# A nanobody interface with the C-terminal domain of DnaA

A tyrosine, with a bulky ring for packing and a hydroxyl for hydrogen bonding, sits beside a glutamate at the end of a helix in our target. That target is a Mesorhizobium protein containing a C-terminal domain of the kind found in DnaA, the chromosomal replication initiator. The binder is a nanobody. Every structure and binding outcome here is a computational prediction, not a measurement.

Target sequence: MKRVAEKSRPKRVATTLHAMIKQRGIPEWVRQIVRETCIEYGVPMVRVLGACRRAEVCLARYAAIYRVKHIRRRASAKKIGEWFGRDHTSVFFALARHAEITGRPSLTRYALVSCANPKRRPKPRKIR

Starting nanobody: QVQLVESGGGLVQPGGSLRLSCAASGITSRFYVSGWYRQAPGKQRELVARSIMKSETNYADSVKGRFTISRDNDKSTVYLQMNSLKPEDTAVYYCNIRIIGPGSPRGEESWGQGTQVTVSS

This is the structural model for those sequences.
């Protein structure tokens, strides 16, 4: 019985947080918002700025994008996208999703597909 | 299933304070939106306060500066501190919790039974 020689896996140079920030020209005030949001949400900053799709990371990313746009209303979705490594459509989605989740004002005209209002009357309480 | 029990309502004079509590059971994720809504007779139910995390809150304009939503994770309880109460705050107040999943705009939603708040001379 022969062990197949272990294939050399390509080593990926992990993009460090600092390299990402430098490459994208992320301003300090944006970095501070992202840092504070990541602390609040309990997620790593590198994942929020990266491609991670885990729920907690996505929620934090949406919140950070919203907070950036809220503080600097003149920042374009395209520019915010460059900082977060996303295209402008993803930024519009993040703004709309966070607004819907939190009930905060919309900062975009982008409408979420299948968005429905919460029920207006509470259901009767069940005792279990 | 998340079940909610509200308490803390009552009759109070204008300028008074009340603290509403919403005891939740069955919460298994820290990713939920908590909120308080109110409905006065003959009116539509309206959002009063909503929060997902400590720093992410939204208040109705009519209550800003007077009401504060908070939560105690150890007790699985959501609060609404109501100060400087006015007669127009009179309503049934409802607690709402919505569990959030990735990609879903709605998620699983639970409501309390309501607690009456009456502000009257």
């Amino acid at each position: 019985m022969k062990r197949v020689a272990e294939k050399s896996r390509p080593k990926r140079v992990a993009t460090t947080l600092h390299a990402m920030i430098k490459q994208r020209g992320i301003p300090e005030w944006v970095r501070q918002i992202v840092r504070e949001t990541c602390i609040e949400y309990g997620v790593p900053m590198v994942r929020v700025l990266g491609a991670c799709r885990r729920a907690e990371v996505c929620l934090a990313r949406y919140a950070a994008i919203y907070r950036v746009k809220h503080i600097r209303r003149r920042a374009s979705a395209k520019k915010i996208g460059e900082w977060f490594g996303r295209d402008h459509t993803s930024v519009f989605f993040a703004l709309a999703r966070h607004a819907e989740i939190t009930g905060r004002p919309s900062l975009t005209r982008y409408a979420l597909v299948s968005c429905a209002n919460p029920k207006r009357r509470p259901k009767p309480r069940k005792i279990r | 299933q998340v079940q909610l029990v509200e308490s803390g309502g009552g009759l109070v004079q204008p300028g008074g304070s009340l603290r509403l509590s919403c005891a939740a059971s069955g919460i298994t994720s820290r990713f939920y939106v908590s909120g308080w809504y109110r409905q006065a007779p003959g009116k539509q139910r309206e959002l009063v306060a909503r929060s997902i995390m400590k720093s992410e809150t939204n208040y109705a304009d009519s209550v800003k500066g007077r009401f504060t939503i908070s939560r105690d994770n150890d007790k699985s309880t959501v609060y609404l501190q109501m100060n400087s109460l006015k007669p127009e705050d009179t309503a049934v107040y409802y607690c709402n919790i919505r569990i959030i999943g990735p990609g879903s705009p709605r998620g699983e939603e639970s409501w309390g039974q309501g607690t009456q708040v009456t502000v009257s001379s």

Residues are numbered sequentially along each chain, without an antibody numbering scheme. Each design edits the nanobody and is compared with the incumbent, the best design so far. The first incumbent is the starting sequence, which has no reliably modelled position on the target.

## CDR1 and its companion loops

The first design changes R to N at position 30 and F to L at position 31, both in CDR1. Its predicted affinity for the target decreases. The edits remove a positive charge and an aromatic ring, but neither version docks convincingly, so no contact explains the loss.

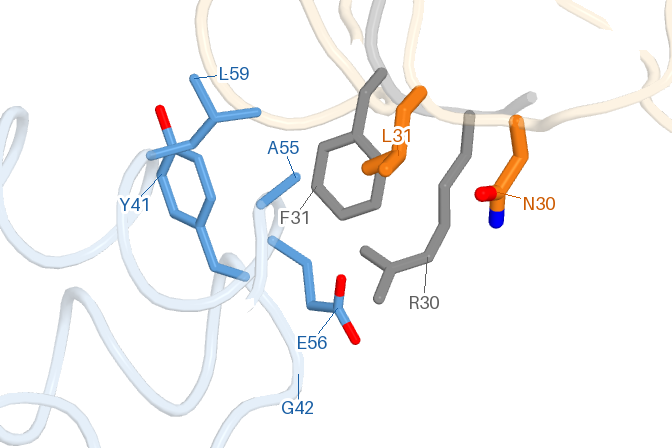
The edits R to N at position 30 and F to L at position 31 near target Y41, E56 and L59, with old side chains gray, new ones orange and target residues blue. Here and below, any dashes link polar atoms that lie close in one sampled model; some don't hold up in repeat predictions, and the text doesn't count them.

With F to V at position 31 and K to N at position 54, in CDR2, predicted binding goes down. Both side chains shrink, and the placement remains too uncertain to say which matters.

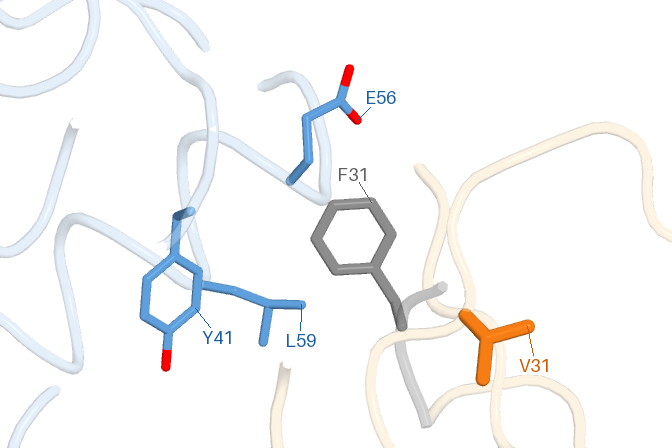
The edit F to V at position 31, with target Y41, E56 and L59.

Relative to the incumbent, a design with G to T at position 103 and P to L at position 105 is predicted to bind about the same. Replacing glycine and proline alters which shapes CDR3 can adopt, yet no dependable pose emerges. The starting sequence stays.

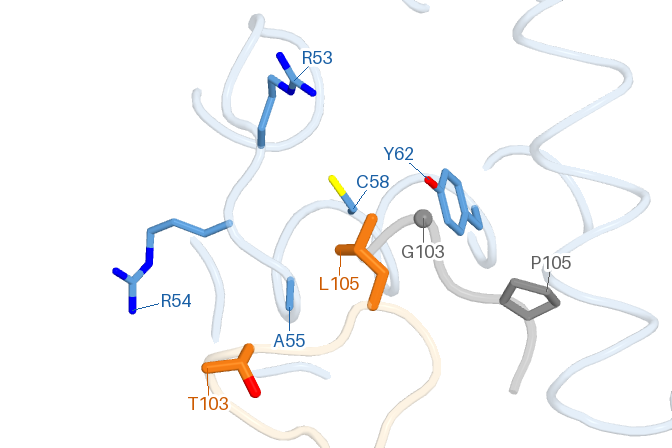
The edits G to T at position 103 and P to L at position 105 near target R53, A55, C58 and Y62, with the old binder laid onto the new pose.

## CDR2 and CDR3

The design with S to N at position 55 and I to Y at position 100 is dropped, as it is predicted to bind worse. Both side chains grow, but again there are no trustworthy contacts to interpret.

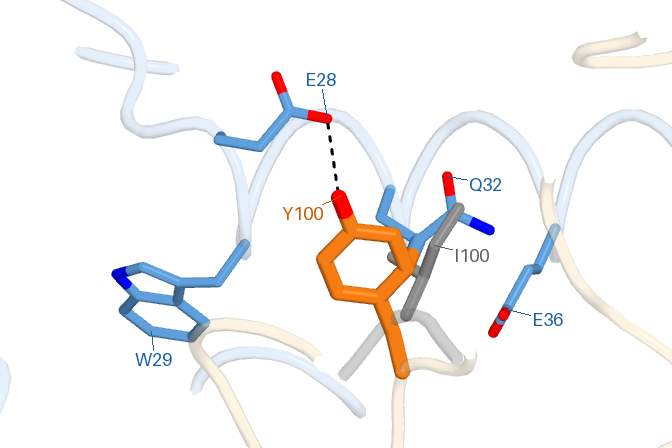
The edit I to Y at position 100 near target E28, W29, Q32 and E36, with the old binder laid onto the new pose.

Given E to D at position 56 and R to E at position 106, predicted binding rises sharply, and this design becomes the incumbent. A well-defined pose appears. Binder D56 forms salt bridges with target R67 and R104, hydrogen-bonds to H98 and packs against T102, although it also lies near the like-charged E40. Binder E106 pairs with target R97.

Aspartate holds its charge one carbon closer to the backbone than glutamate, which may suit this cluster, while reversing the charge at 106 plausibly suits an arginine-rich target. Because the edits arrive together, neither can take sole credit.

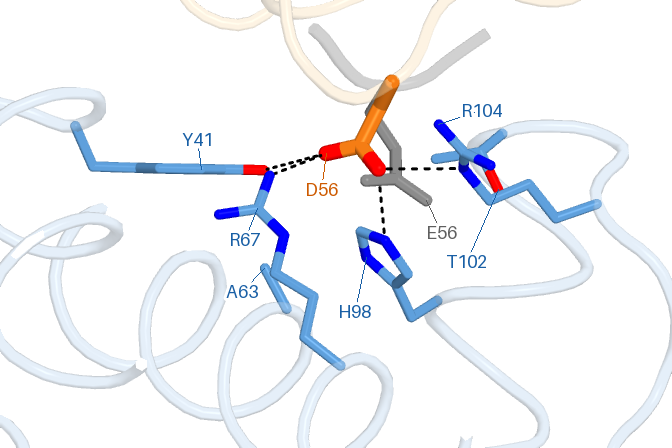
The edit E to D at position 56, with target R67, H98, T102 and R104.

Next come R to W at position 30 and M to L at position 53. This variant's predicted affinity decreases greatly. In the incumbent, binder R30 hydrogen-bonds to the backbone of target Y41, and M53 packs against target E40 and Y41. After the edits, the pose is no longer reliable. A rigid indole and a branched leucine may be poor substitutes for these long, flexible side chains.

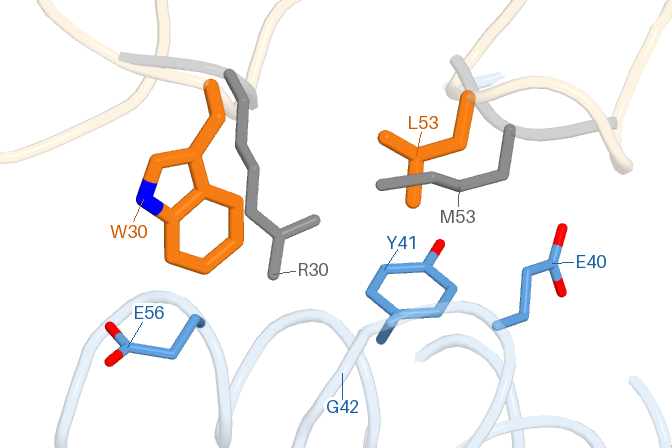
The edits R to W at position 30 and M to L at position 53 near target E40, Y41 and E56, with the variant laid onto the earlier pose.

What happens with N to Y at position 58 and S to L at position 104 is that predicted binding goes down. The old residues only graze the target, N58 at T102 and G103, and S104 at R97. Their larger replacements do no more. The pose shifts, and binder R98 gains a salt bridge to target E100 while binder F31 loses its packing on target Y41. That lost aromatic contact may outweigh the gain.

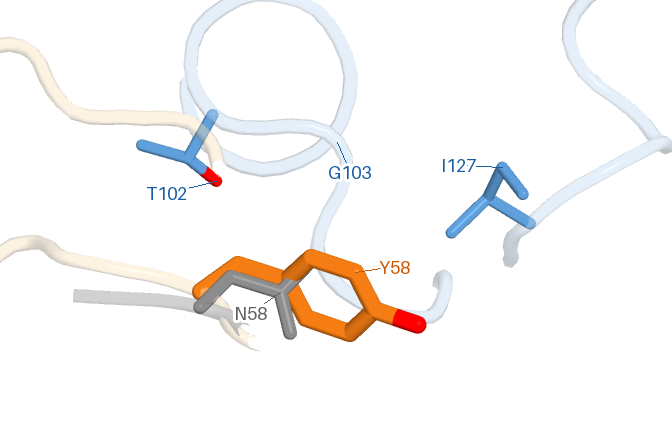
The edit N to Y at position 58, with target T102, G103 and I127.

A design with S to T at position 55 and G to R at position 103 is predicted to bind worse than the incumbent. Binder T55 keeps serine's hydrogen bonds to target E40, adds packing there and reaches R67, but loses a backbone hydrogen bond to target R104. Binder G103 made a backbone hydrogen bond to target R97. Arginine gives this up and brings its charge close to target R53, a likely source of repulsion.

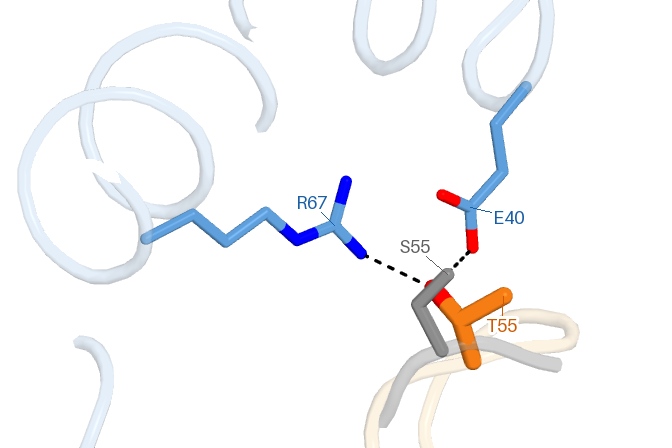
The edit S to T at position 55, with target E40 and R67.

The design with I to F at position 52 and G to L at position 101 is a keeper, predicted to bind far better. Binder I52 packed against target I101 and T102. Phenylalanine retains both and also reaches Y41, so its ring spans two helices. Binder L101 makes the same backbone hydrogen bond to target R97 that glycine did.

Elsewhere, binder K54 gains packing on target E40, D56 gains packing on target R104, and R98 pairs with target E100, while binder P102 leaves target C58. The ring is an attractive explanation, though the edits are not tested separately. Both pass into the new incumbent.

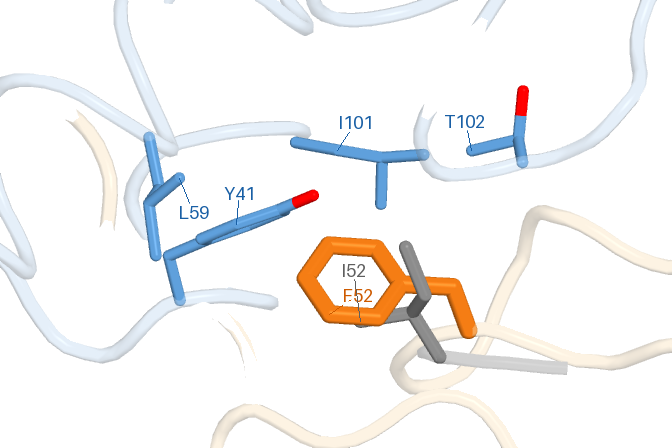
The edit I to F at position 52, with target Y41, L59, I101 and T102.

Given S to T at position 55 and L to D at position 101, predicted binding stays level, and the incumbent stands. This time T55 preserves all of serine's hydrogen bonds, again adding contacts with target E40 and R67. Binder D101 keeps the backbone bond to target R97, suggesting that side-chain identity matters little there. The apparent tolerance of threonine also points to R103 as the earlier liability, although the background differs.

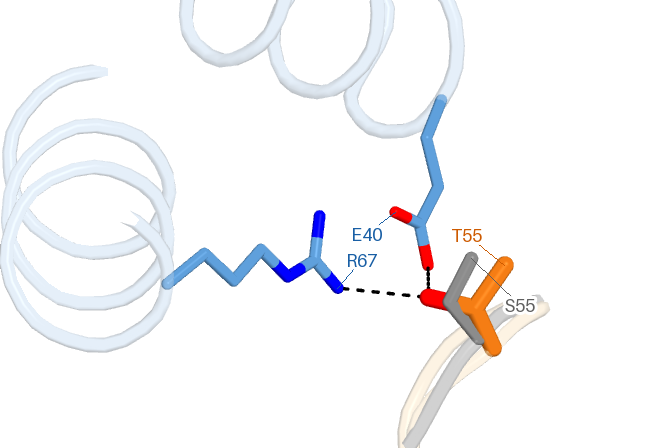
The edit S to T at position 55, with target E40 and R67.

With M to Y at position 53 and S to I at position 104, predicted affinity decreases greatly. Binder Y53 packs against target Y41 but loses methionine's contact with E40. In this incumbent, binder S104 makes a backbone hydrogen bond to target R97, which isoleucine trades for packing on C115. Binder P105 also leaves target S114. New hydrogen bonds from binder R50 and a rearranged one from K54 apparently cannot compensate.

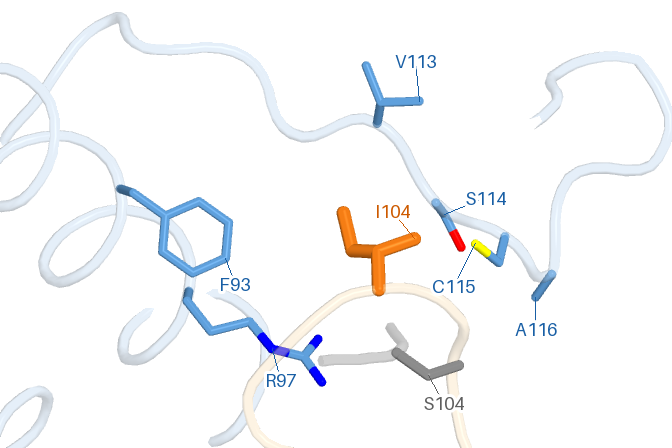
The edit S to I at position 104, with target R97, S114 and C115.

When the edits are S to M at position 55 and D to Y at position 56, predicted binding goes down. Binder M55 merely packs on target E40, losing serine's hydrogen bonds. Y56 packs against target H98, T102 and R104, but cannot reproduce aspartate's salt bridges or its hydrogen bond to H98. Although the like-charge approach to E40 disappears, this patch seems to favor polar partners over bulk.

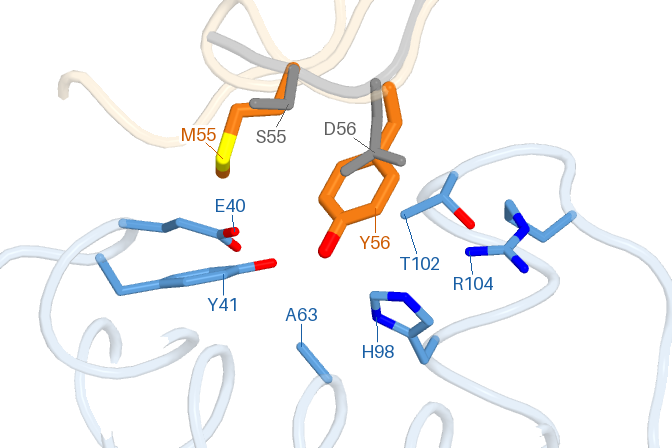
The edits S to M at position 55 and D to Y at position 56 near target E40, H98, T102 and R104, with the old binder laid onto the new pose.

## The framing loops, CDR1 and CDR3

Relative to the incumbent, a design with V to F at position 33 and G to L at position 103 is predicted to bind far worse. Binder V33 packed on target I101, while G103 has no persistent contact in this incumbent. The variant has no convincing pose. Phenylalanine may overfill the valine's space, or the loop may need glycine's flexibility.

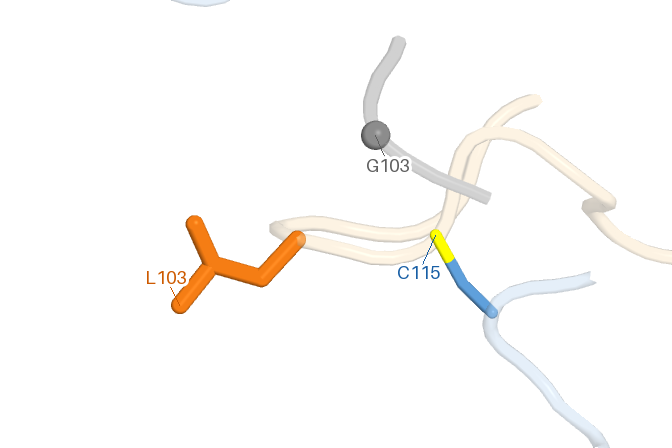
The edit G to L at position 103 near target C115, with the variant laid onto the earlier pose.

The design with T to S at position 57, in CDR2, and I to F at position 100 is dropped, with far weaker predicted binding. Position 57 loses only a glancing contact with target R104. Binder I100 packed against both L59 and I101 of the target, whereas phenylalanine touches only I101. The pose shifts, and binder S55, N58 and L101 each lose a hydrogen bond. A flat ring may fit this spot less well than a branched aliphatic chain.

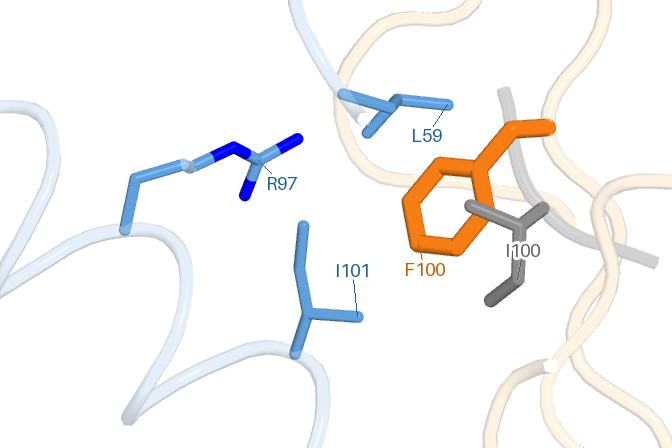
The edit I to F at position 100, with target L59, R97 and I101.

Given V to L at position 33 and G to F at position 103, predicted binding drops sharply. Binder L33 still packs on target I101, and F103 only brushes target R53. The pose moves, and binder K54 and D56 lose their packing on target E40 and R104, respectively. Added bulk at either edited position could be displacing the nanobody.

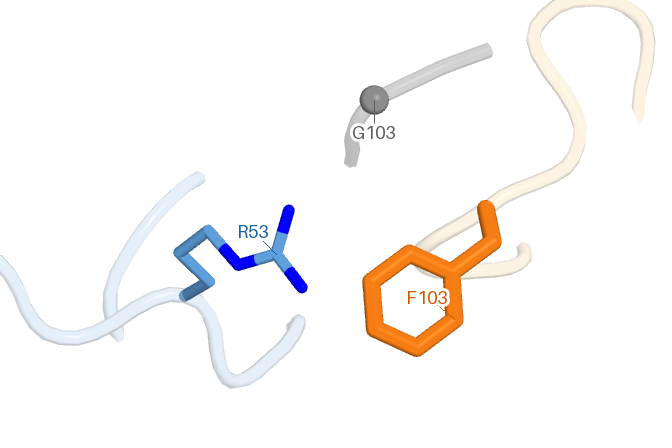
The edit G to F at position 103 near target R53, with the old binder laid onto the new pose.

With R to G at position 30 and I to P at position 100, predicted affinity decreases. Glycine forfeits the hydrogen bond to the backbone of target Y41, and proline keeps contact with target I101 but not L59. Binder P102 gains contacts with target C58 and Y62 as P105 leaves target S114, an exchange that seems insufficient to offset the losses.

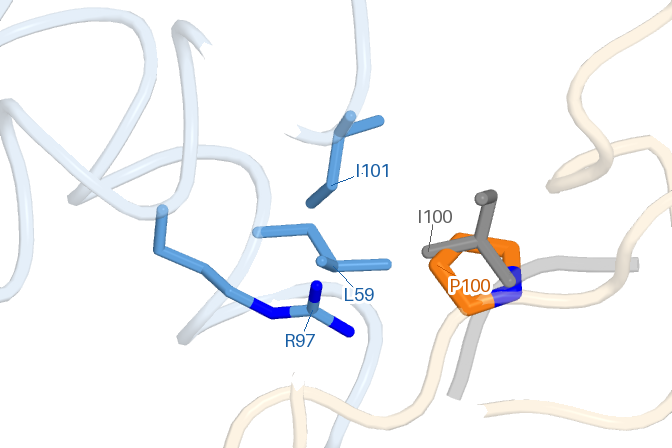
The edit I to P at position 100, with target L59, R97 and I101.

What happens with F to S at position 31 and M to Y at position 53 is that predicted binding goes down. Binder F31 packed against target Y41, E56 and L59, while serine only skims the latter two. Y53 retains both of methionine's packing partners this time, which makes the missing phenylalanine a plausible cause. Binder R30 also loses its hydrogen bond to target Y41.

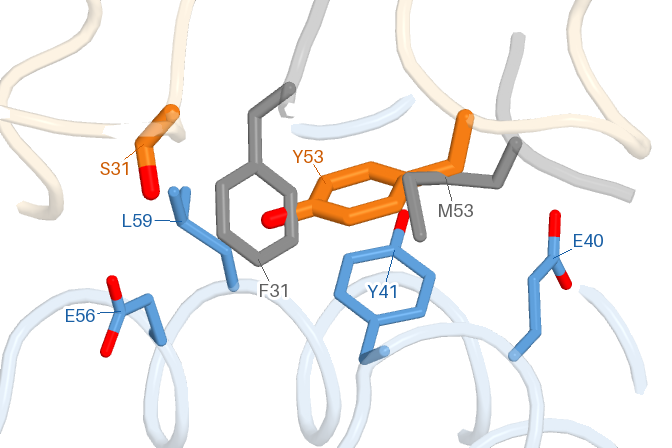
The edits F to S at position 31 and M to Y at position 53, with target E40, Y41, E56 and L59.

## The whole interface

The best design carries four edits: I to F at position 52, E to D at position 56, G to L at position 101 and R to E at position 106. It has a confidently modelled interface and is predicted to bind far better than the starting nanobody.

Final nanobody: QVQLVESGGGLVQPGGSLRLSCAASGITSRFYVSGWYRQAPGKQRELVARSFMKSDTNYADSVKGRFTISRDNDKSTVYLQMNSLKPEDTAVYYCNIRIILPGSPEGEESWGQGTQVTVSS

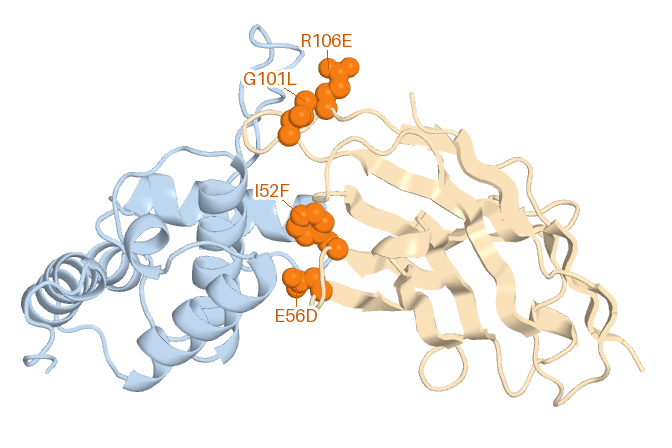
The final complex, with the target pale blue, the binder pale orange and side chains that differ from the start shown as orange spheres.

The predictions favor hydrophobic coverage of target Y41, L59 and I101. In the binder, this means aromatic rings at 31 and 52, flexible methionine at 53, compact valine at 33 and isoleucine at 100, with R30 hydrogen-bonding alongside.

Around target E40, R67, H98 and R104, they favor short polar side chains: serine or threonine at binder position 55 and aspartate at 56. Target R97 is held through the backbone of binder residues 101, 102 and 104, while binder R98 pairs with target E100. Position 101 appears to accept leucine or aspartate. Binder E106 is retained, although its salt bridge is not among the final contacts.

Since all edits come in pairs, the cautions about single positions are inferences. The predictions argue against enlarging binder positions 33, 58 and 104, placing bulk or positive charge at 103, shrinking F31, replacing R30, M53 or I100, and exchanging the polar pair at 55 and 56 for packing alone.